User: The target is sulfiredoxin from an arthropod, an enzyme that repairs overoxidized peroxiredoxins.

Target sequence: MDTTVHSAGINETHLVPMSVIQRPIPSVLDEQKVQSLMETIKNEASEEEVPPIDLLWITGSEGGDYYFSFGGCHRFEAYKRLQRPTIKAKLVKSTLGDLYHYMGSSAPKYLA

Starting nanobody: QLQLVESGGGLVQAGGSMRLSCAASGFSIIATMGWHRQAPGKQRELVAKISFGLTLYDDSVKGRFTISRDNTKNTVYLQMNSLKVEDTAVYYCAADRNDRYGPTVYWGQGTQVTVSS

Backbone model:
């Protein structure tokens, strides 16, 4: 999976709650990479060097907010296992059409 | 009762500034607050959103408008600078109570912004 969302080069990162992020495609994980990232994250100084994940921020037809992640599977898994409440992300303003790029016919036809 | 109370709005000359406010009451958690606008004869469009410190602007207002939020008051602000006649619209506050069941968006009644040349 491409680990970057093809965005307009947004240069800001933000802490986003893990609970609002959806990852609809199953990840293929290298266990050694996950464990190594978990150790990096546990140390505050080295955690600052962990790159943000890219996150598609989609507004639905009735104004609902949706946050999708397709890349950064090892980083996401490491934060999940450490039960962290938030993760660094770069938000990319996206559309339902952009979602089809990753999911094809499996993408939802409608987001409210 | 969940309520959004908008203030600000009115008449302003092109090049001028205006600040809108929207206070949310009755909400325990609000994931996103923001502003949309609807000009005569047009569909409602997103202007700006703020969620957990993240800001998102429509390209037409970037650099001129600033959204901010006071989480202690559940209040969102829209500072509008360098106003243009094209910014004339009804501005609606929106609040998204995003929880484990997904988003639920609430809307204010709208406030008119009129930019005269």
């Amino acid at each position: 999976m491409d680990t970057t969302v093809h965005s307009a080069g947004i240069n800001e990162t933000h802490l986003v709650p893990m609970s609002v992020i959806q990852r609809p495609i199953p990840s293929v994980l290298d266990e050694q990479k996950v464990q190594s990232l978990m150790e990096t994250i546990k140390n505050e100084a080295s955690e600052e060097e962990v790159p943000p994940i890219d996150l598609l921020w989609i507004t639905g037809s009735e104004g609902g907010d949706y946050y999708f992640s397709f890349g950064g599977c090892h980083r996401f898994e490491a934060y999940k296992r450490l039960q962290r409440p938030t993760i660094k992300a770069k938000l990319v303003k996206s559309t339902l059409g952009d979602l089809y790029h990753y999911m094809g016919s499996s993408a939802p036809k409608y987001l409210a | 009762q969940l309520q959004l109370v908008e203030s600000g709005g009115g008449l302003v000359q092109a090049g001028g500034s205006m600040r809108l406010s929207c206070a949310a009451s009755g909400f325990s958690i609000i994931a996103t607050m923001g502003w949309h606008r609807q000009a005569p004869g047009k569909q409602r469009e997103l202007v700006a959103k703020i969620s957990f410190g993240l800001t998102l602007y429509d390209d037409s207002v970037k650099g001129r408008f600033t959204i901010s939020r006071d989480n202690t008051k559940n209040t969102v602000y829209l500072q509008m600078n360098s106003l243009k006649v094209e910014d004339t619209a009804v501005y609606y506050c929106a609040a998204d109570r995003n929880d484990r069941y997904g988003p639920t968006v609430y809307w204010g009644q709208g406030t008119q912004v009129t930019v005269s040349s």

Which site are we looking at?

Expert: It spans target strands bearing H14, W57, G63 to Y67, L91 and K93, plus helical S19 and V20. Numbering runs sequentially along each chain, without an antibody scheme. Every structure and outcome here is a model's prediction, not an experimental finding.

User: What do F52→H, L54→D and L56→D in the binder's CDR2 do alongside N98→L in CDR3?

Expert: This candidate is predicted to bind worse. Neither it nor the starting nanobody docks reliably, so contacts cannot explain why. The start remains the current lead.

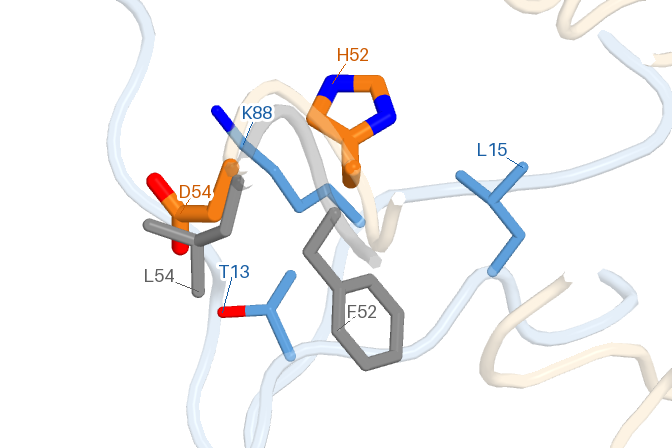
F52→H and L54→D near target T13, L15 and K88, with the old binder overlaid on the new pose, old side chains gray, new ones orange and target residues blue. Here and below, any dashes link polar atoms that lie close in one sampled model; the text goes by what most predictions agree on, which may be fewer bonds.

User: And D96→I in CDR3?

Expert: Predicted binding is about the same, so the current lead stays. Trading the acid for a hydrophobic side chain leaves the nanobody's placement unresolved.

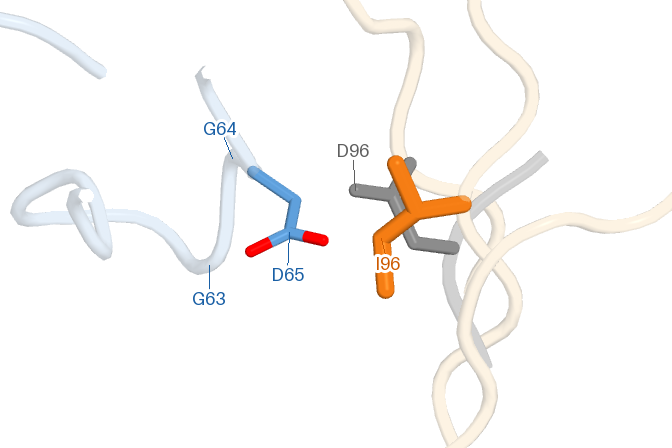
D96→I beside target G63, G64 and D65.

User: What about D96→N?

Expert: It is predicted to bind far better and becomes the current lead. A defined pose appears, with binder N96 hydrogen bonding to the backbone of target G63 and D65 and resting against G64 and D65. Its neutral amide can donate hydrogen bonds, unlike isoleucine or charged aspartate, which probably suits this acidic spot.

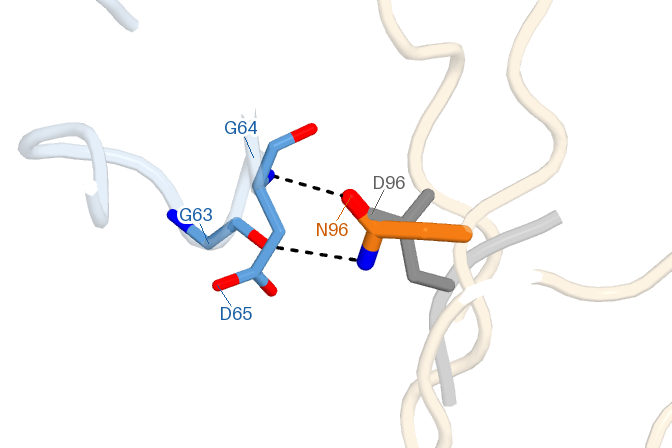
D96→N with target G63, G64 and D65.

User: How does S51→R in CDR2 fare?

Expert: It is predicted to bind far worse. Binder S51 touches target W57 and hydrogen bonds to Y67, whereas arginine leaves no reliable pose. A long, charged side chain may not fit beside those rings, and serine stays.

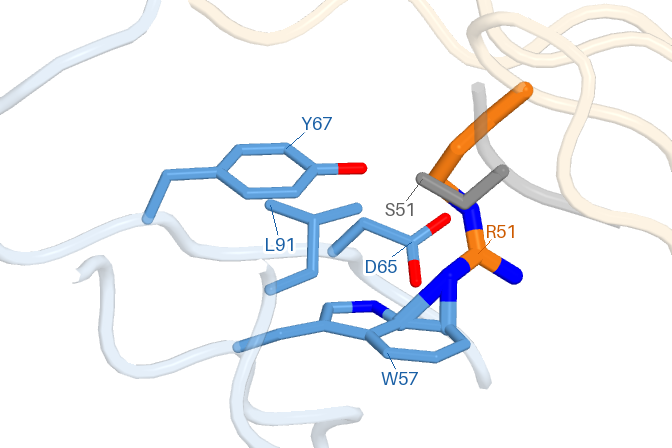
S51→R among target W57, D65, Y67 and L91.

User: Suppose we combine T32→I, L56→I, D99→T and Y101→E?

Expert: That combination is predicted to bind far worse and is dropped. In the current lead, binder T32 in CDR1 contacts target D65 and hydrogen bonds to Y67, binder L56 meets target K93, and CDR3's D99 and Y101 only graze the surface. The candidate docks uncertainly, and no single substitution can be blamed.

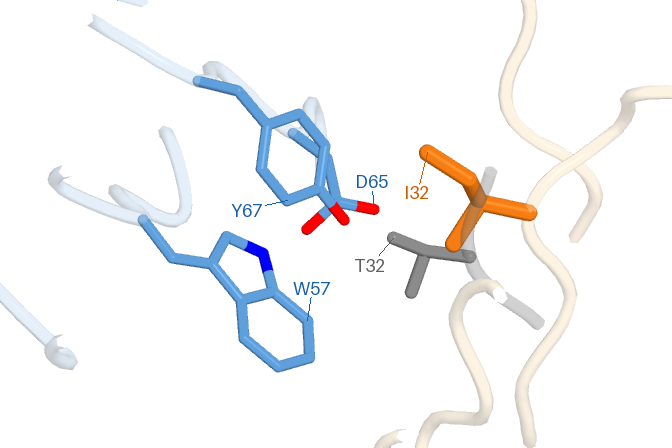
T32→I near target W57, D65 and Y67.

User: What does L56→D do alone?

Expert: Predicted binding hardly changes. Aspartate keeps leucine's contact with target K93 and adds a salt bridge, whose benefit may be offset by the cost of stripping water from both charges. The current lead keeps leucine.

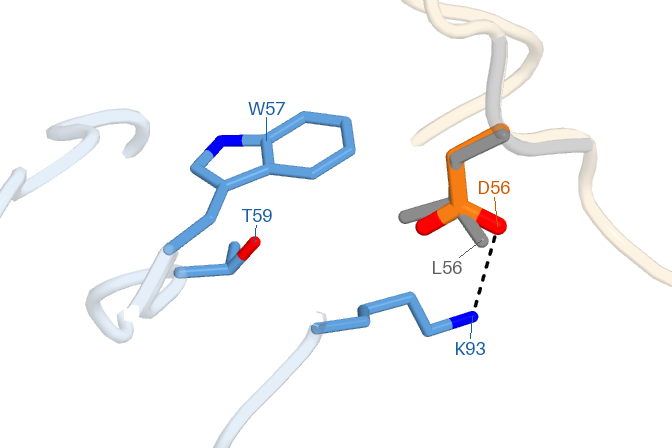
L56→D with target W57, T59 and K93.

User: And S51→Y?

Expert: With tyrosine, the nanobody is predicted to bind far worse, so serine remains. The pose that sets serine against target W57 and Y67 gives way to an uncertain one. Tyrosine is uncharged, suggesting that bulk is the problem it shares with arginine.

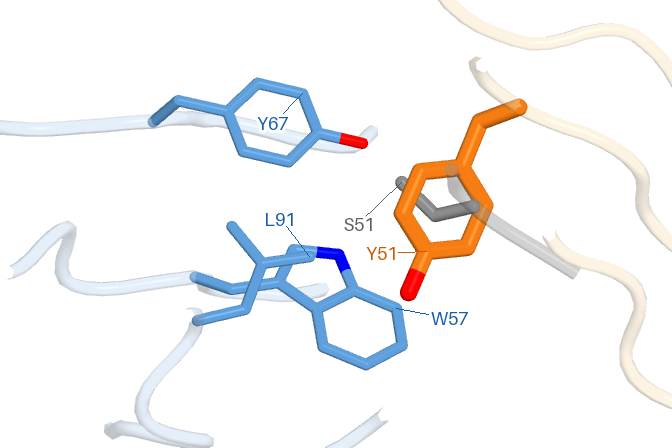
S51→Y among target W57, Y67 and L91.

User: What happens with L54→Y?

Expert: This candidate is predicted to bind worse and is set aside. Leucine lies against target W57 and L91, while tyrosine keeps W57 but leaves L91 and hydrogen bonds to D65. The pose shifts, with binder T32 switching its hydrogen bonding from target Y67 to D65, and binder K49 losing its packing against D65. The larger ring may force a poorer fit.

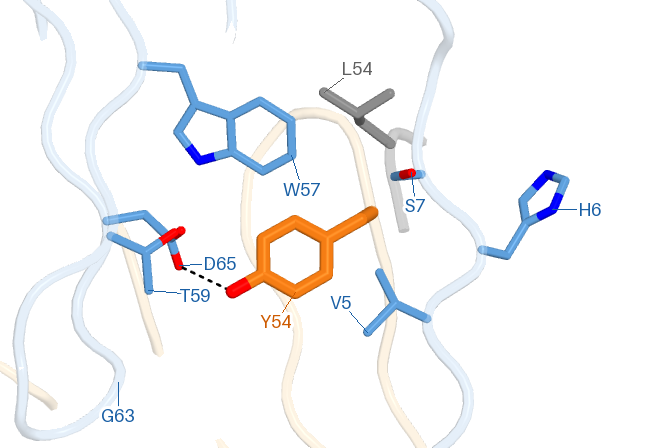
L54→Y with target residues including W57, T59, G63 and D65.

User: How about T32→S?

Expert: Serine is predicted to bind far better, giving a new current lead. Threonine hydrogen bonds to target Y67, whereas serine bonds to D65, and Y67 now pairs with the backbone of binder A31. Binder P103 loses contact with D65. Removing threonine's methyl branch plausibly lets CDR1 settle more comfortably.

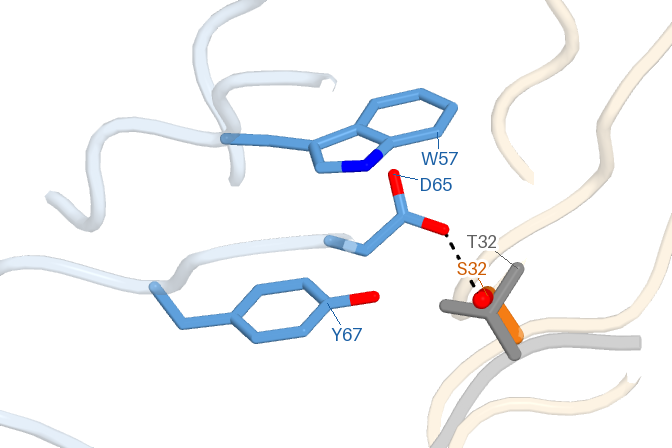
T32→S beside target W57, D65 and Y67.

User: What of A31→E, S51→A, L54→A and R100→Q together?

Expert: The candidate is predicted to bind better, and all four pass into the current lead. Binder A51 keeps target W57 but gives up Y67, while binder A54 retains W57 and L91 and adds H14. Binder positions 31 and 100 lose backbone hydrogen bonds to target Y67 and S19, respectively, and now only skim the surface.

Elsewhere, binder L56 gains packing against target W57 and K93, and the backbone of binder Y57 bonds to K93, though binder I29, S32 and F52 each lose some packing. Smaller side chains may seat CDR2 better, but this candidate cannot apportion the credit.

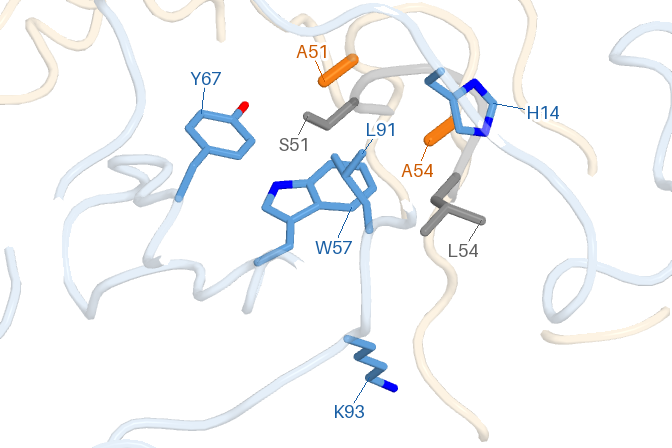
L54→A and S51→A among target H14, W57, Y67, L91 and K93.

User: What if A51→S restores the serine?

Expert: The reversal is predicted to bind worse, so alanine stays. Serine still touches target W57 and regains its hydrogen bond to Y67, but target K93 loses both its bond to binder Y57 and its salt bridge with binder D59. This isolates a benefit of alanine, perhaps in positioning the following stretch against K93.

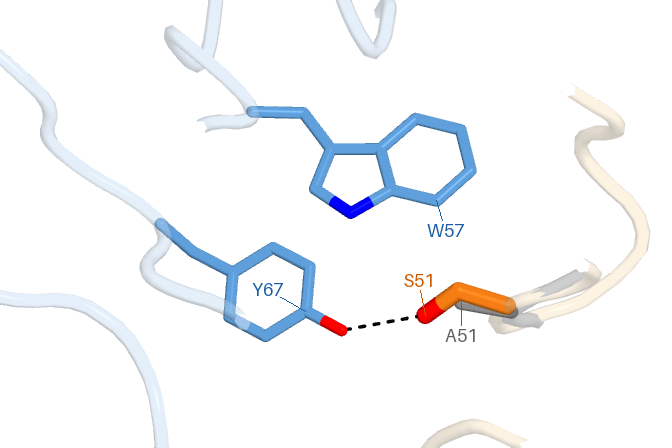
A51→S beside target W57 and Y67.

User: And A54→L, N96→D, D99→T and Q100→R?

Expert: Together they yield a candidate predicted to bind far worse, and none is kept. Binder positions 54, 99 and 100 retain their partners, but D96 loses the hydrogen bond to target G63 and puts a negative charge near target D65. Binder F52, D59 and W107 also lose contacts. Repulsion is a plausible cause, consistent with D96→N, though it is not isolated here.

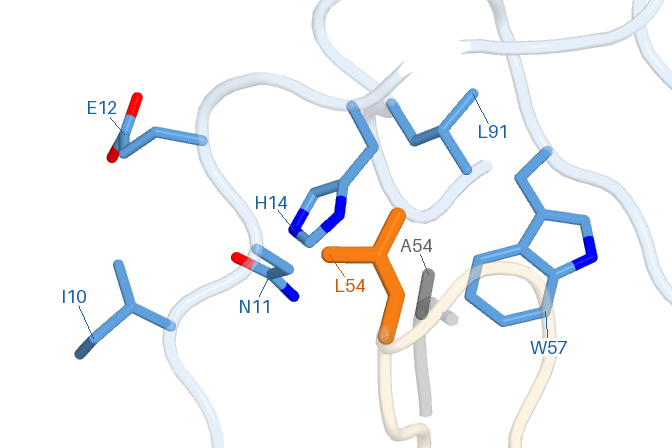
A54→L with target residues including H14, W57 and L91.

User: What does A51→M do?

Expert: Methionine is predicted to bind far worse, leaving alanine in place. It still touches target W57, but binder K49 and A54 lose that ring, and binder F52 loses target V20. Although binder P103 gains target D65, the extra bulk seems to pry CDR2 away.

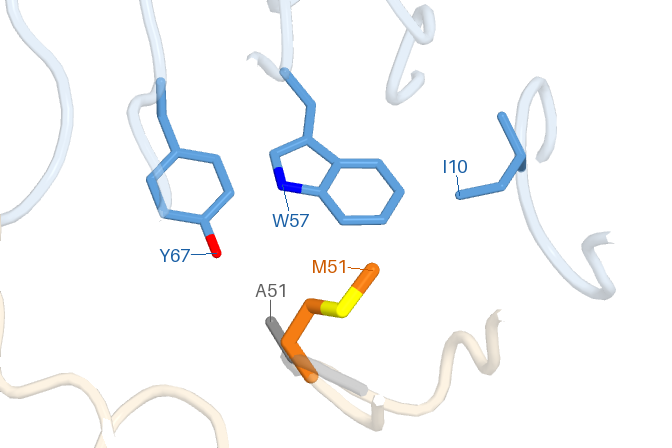
A51→M near target I10, W57 and Y67.

User: And T55→V in CDR2?

Expert: There is little predicted difference, and threonine stays. Either side chain merely brushes target W57, so exchanging a hydroxyl for a methyl probably matters little.

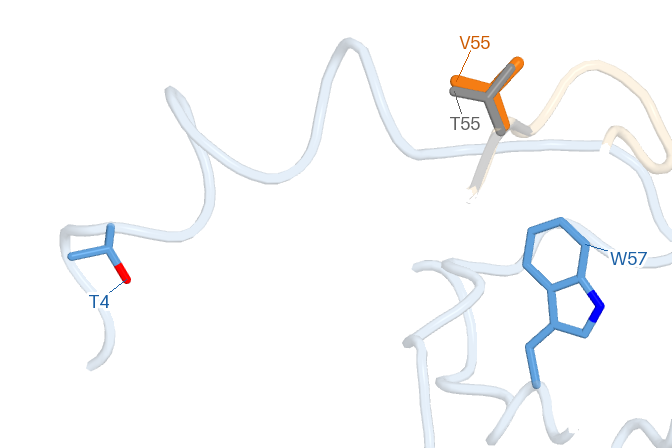
T55→V with target T4 and W57.

User: How does S32→M compare?

Expert: It is predicted to bind about as well, and the current lead keeps serine. Methionine trades the hydrogen bond to target D65 for nonpolar contact with V20 and Y67. Threonine's disadvantage may therefore come from branching near the backbone rather than size.

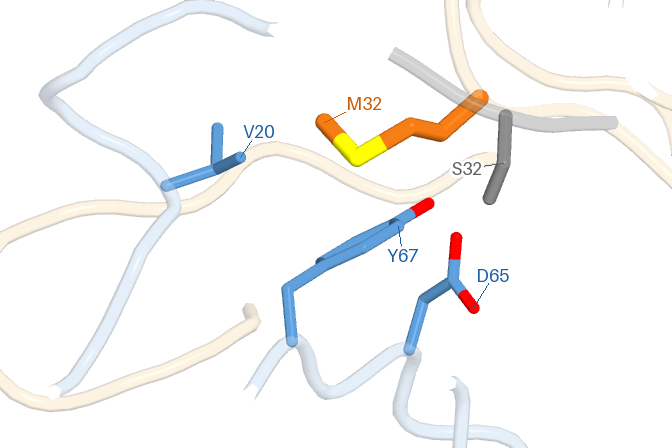
S32→M among target V20, D65 and Y67.

User: What about F52→V, Y57→N, N98→K and Q100→L?

Expert: This set is predicted to bind far worse and is discarded. In the current lead, binder F52 nestles against target V16, P17, V20 and Y67, with a backbone hydrogen bond to H14. Binder Y57 bonds to target K93, binder N98 touches V20 and bonds to the D65 backbone, and binder Q100 is peripheral. No dependable pose survives the substitutions. Losing the phenyl ring could be costly, but its effect cannot be separated from the others.

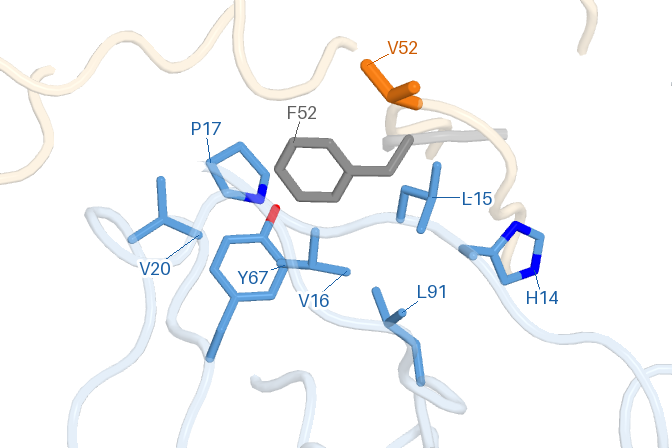
F52→V overlaid on the earlier design's pose, with target residues including H14, V16, P17, V20 and Y67.

User: Which design comes out best overall?

Expert: The one carrying A31→E, T32→S, S51→A, L54→A, D96→N and R100→Q. It is predicted to bind far better than the start, with a confidently modelled interface.

Final sequence: QLQLVESGGGLVQAGGSMRLSCAASGFSIIESMGWHRQAPGKQRELVAKIAFGATLYDDSVKGRFTISRDNTKNTVYLQMNSLKVEDTAVYYCAANRNDQYGPTVYWGQGTQVTVSS

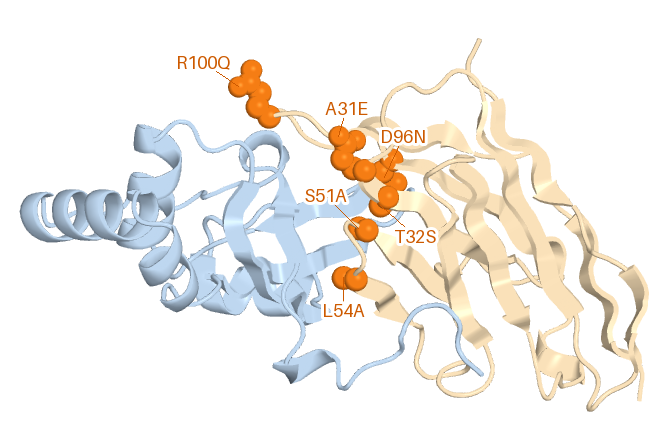
The whole final complex, with the target pale blue, the binder pale orange and side chains that differ from the start as orange spheres.

User: What does this target want from a binder?

Expert: The predictions favor a neutral hydrogen bond donor, asparagine, at binder position 96, facing the backbone of target G63 and D65. At binder 51 they favor tiny, nonpolar alanine against target W57, and at 32 an unbranched side chain, serine or methionine.

Around these, the modelled interface rests on the binder's aromatic F52 in the patch around target V20, its nonpolar A54 and L56 against W57, and its N98 amide at the D65 backbone. Binder K49 and D59 form salt bridges with target D65 and K93, respectively, though neither is varied here.

The predictions argue against bulk at binder 51, tyrosine at 54, threonine at 32, and aspartate or isoleucine at 96. They also favor preserving the overall fit over adding one polar contact, since a new hydrogen bond at 51 or salt bridge at 56 brings no predicted gain.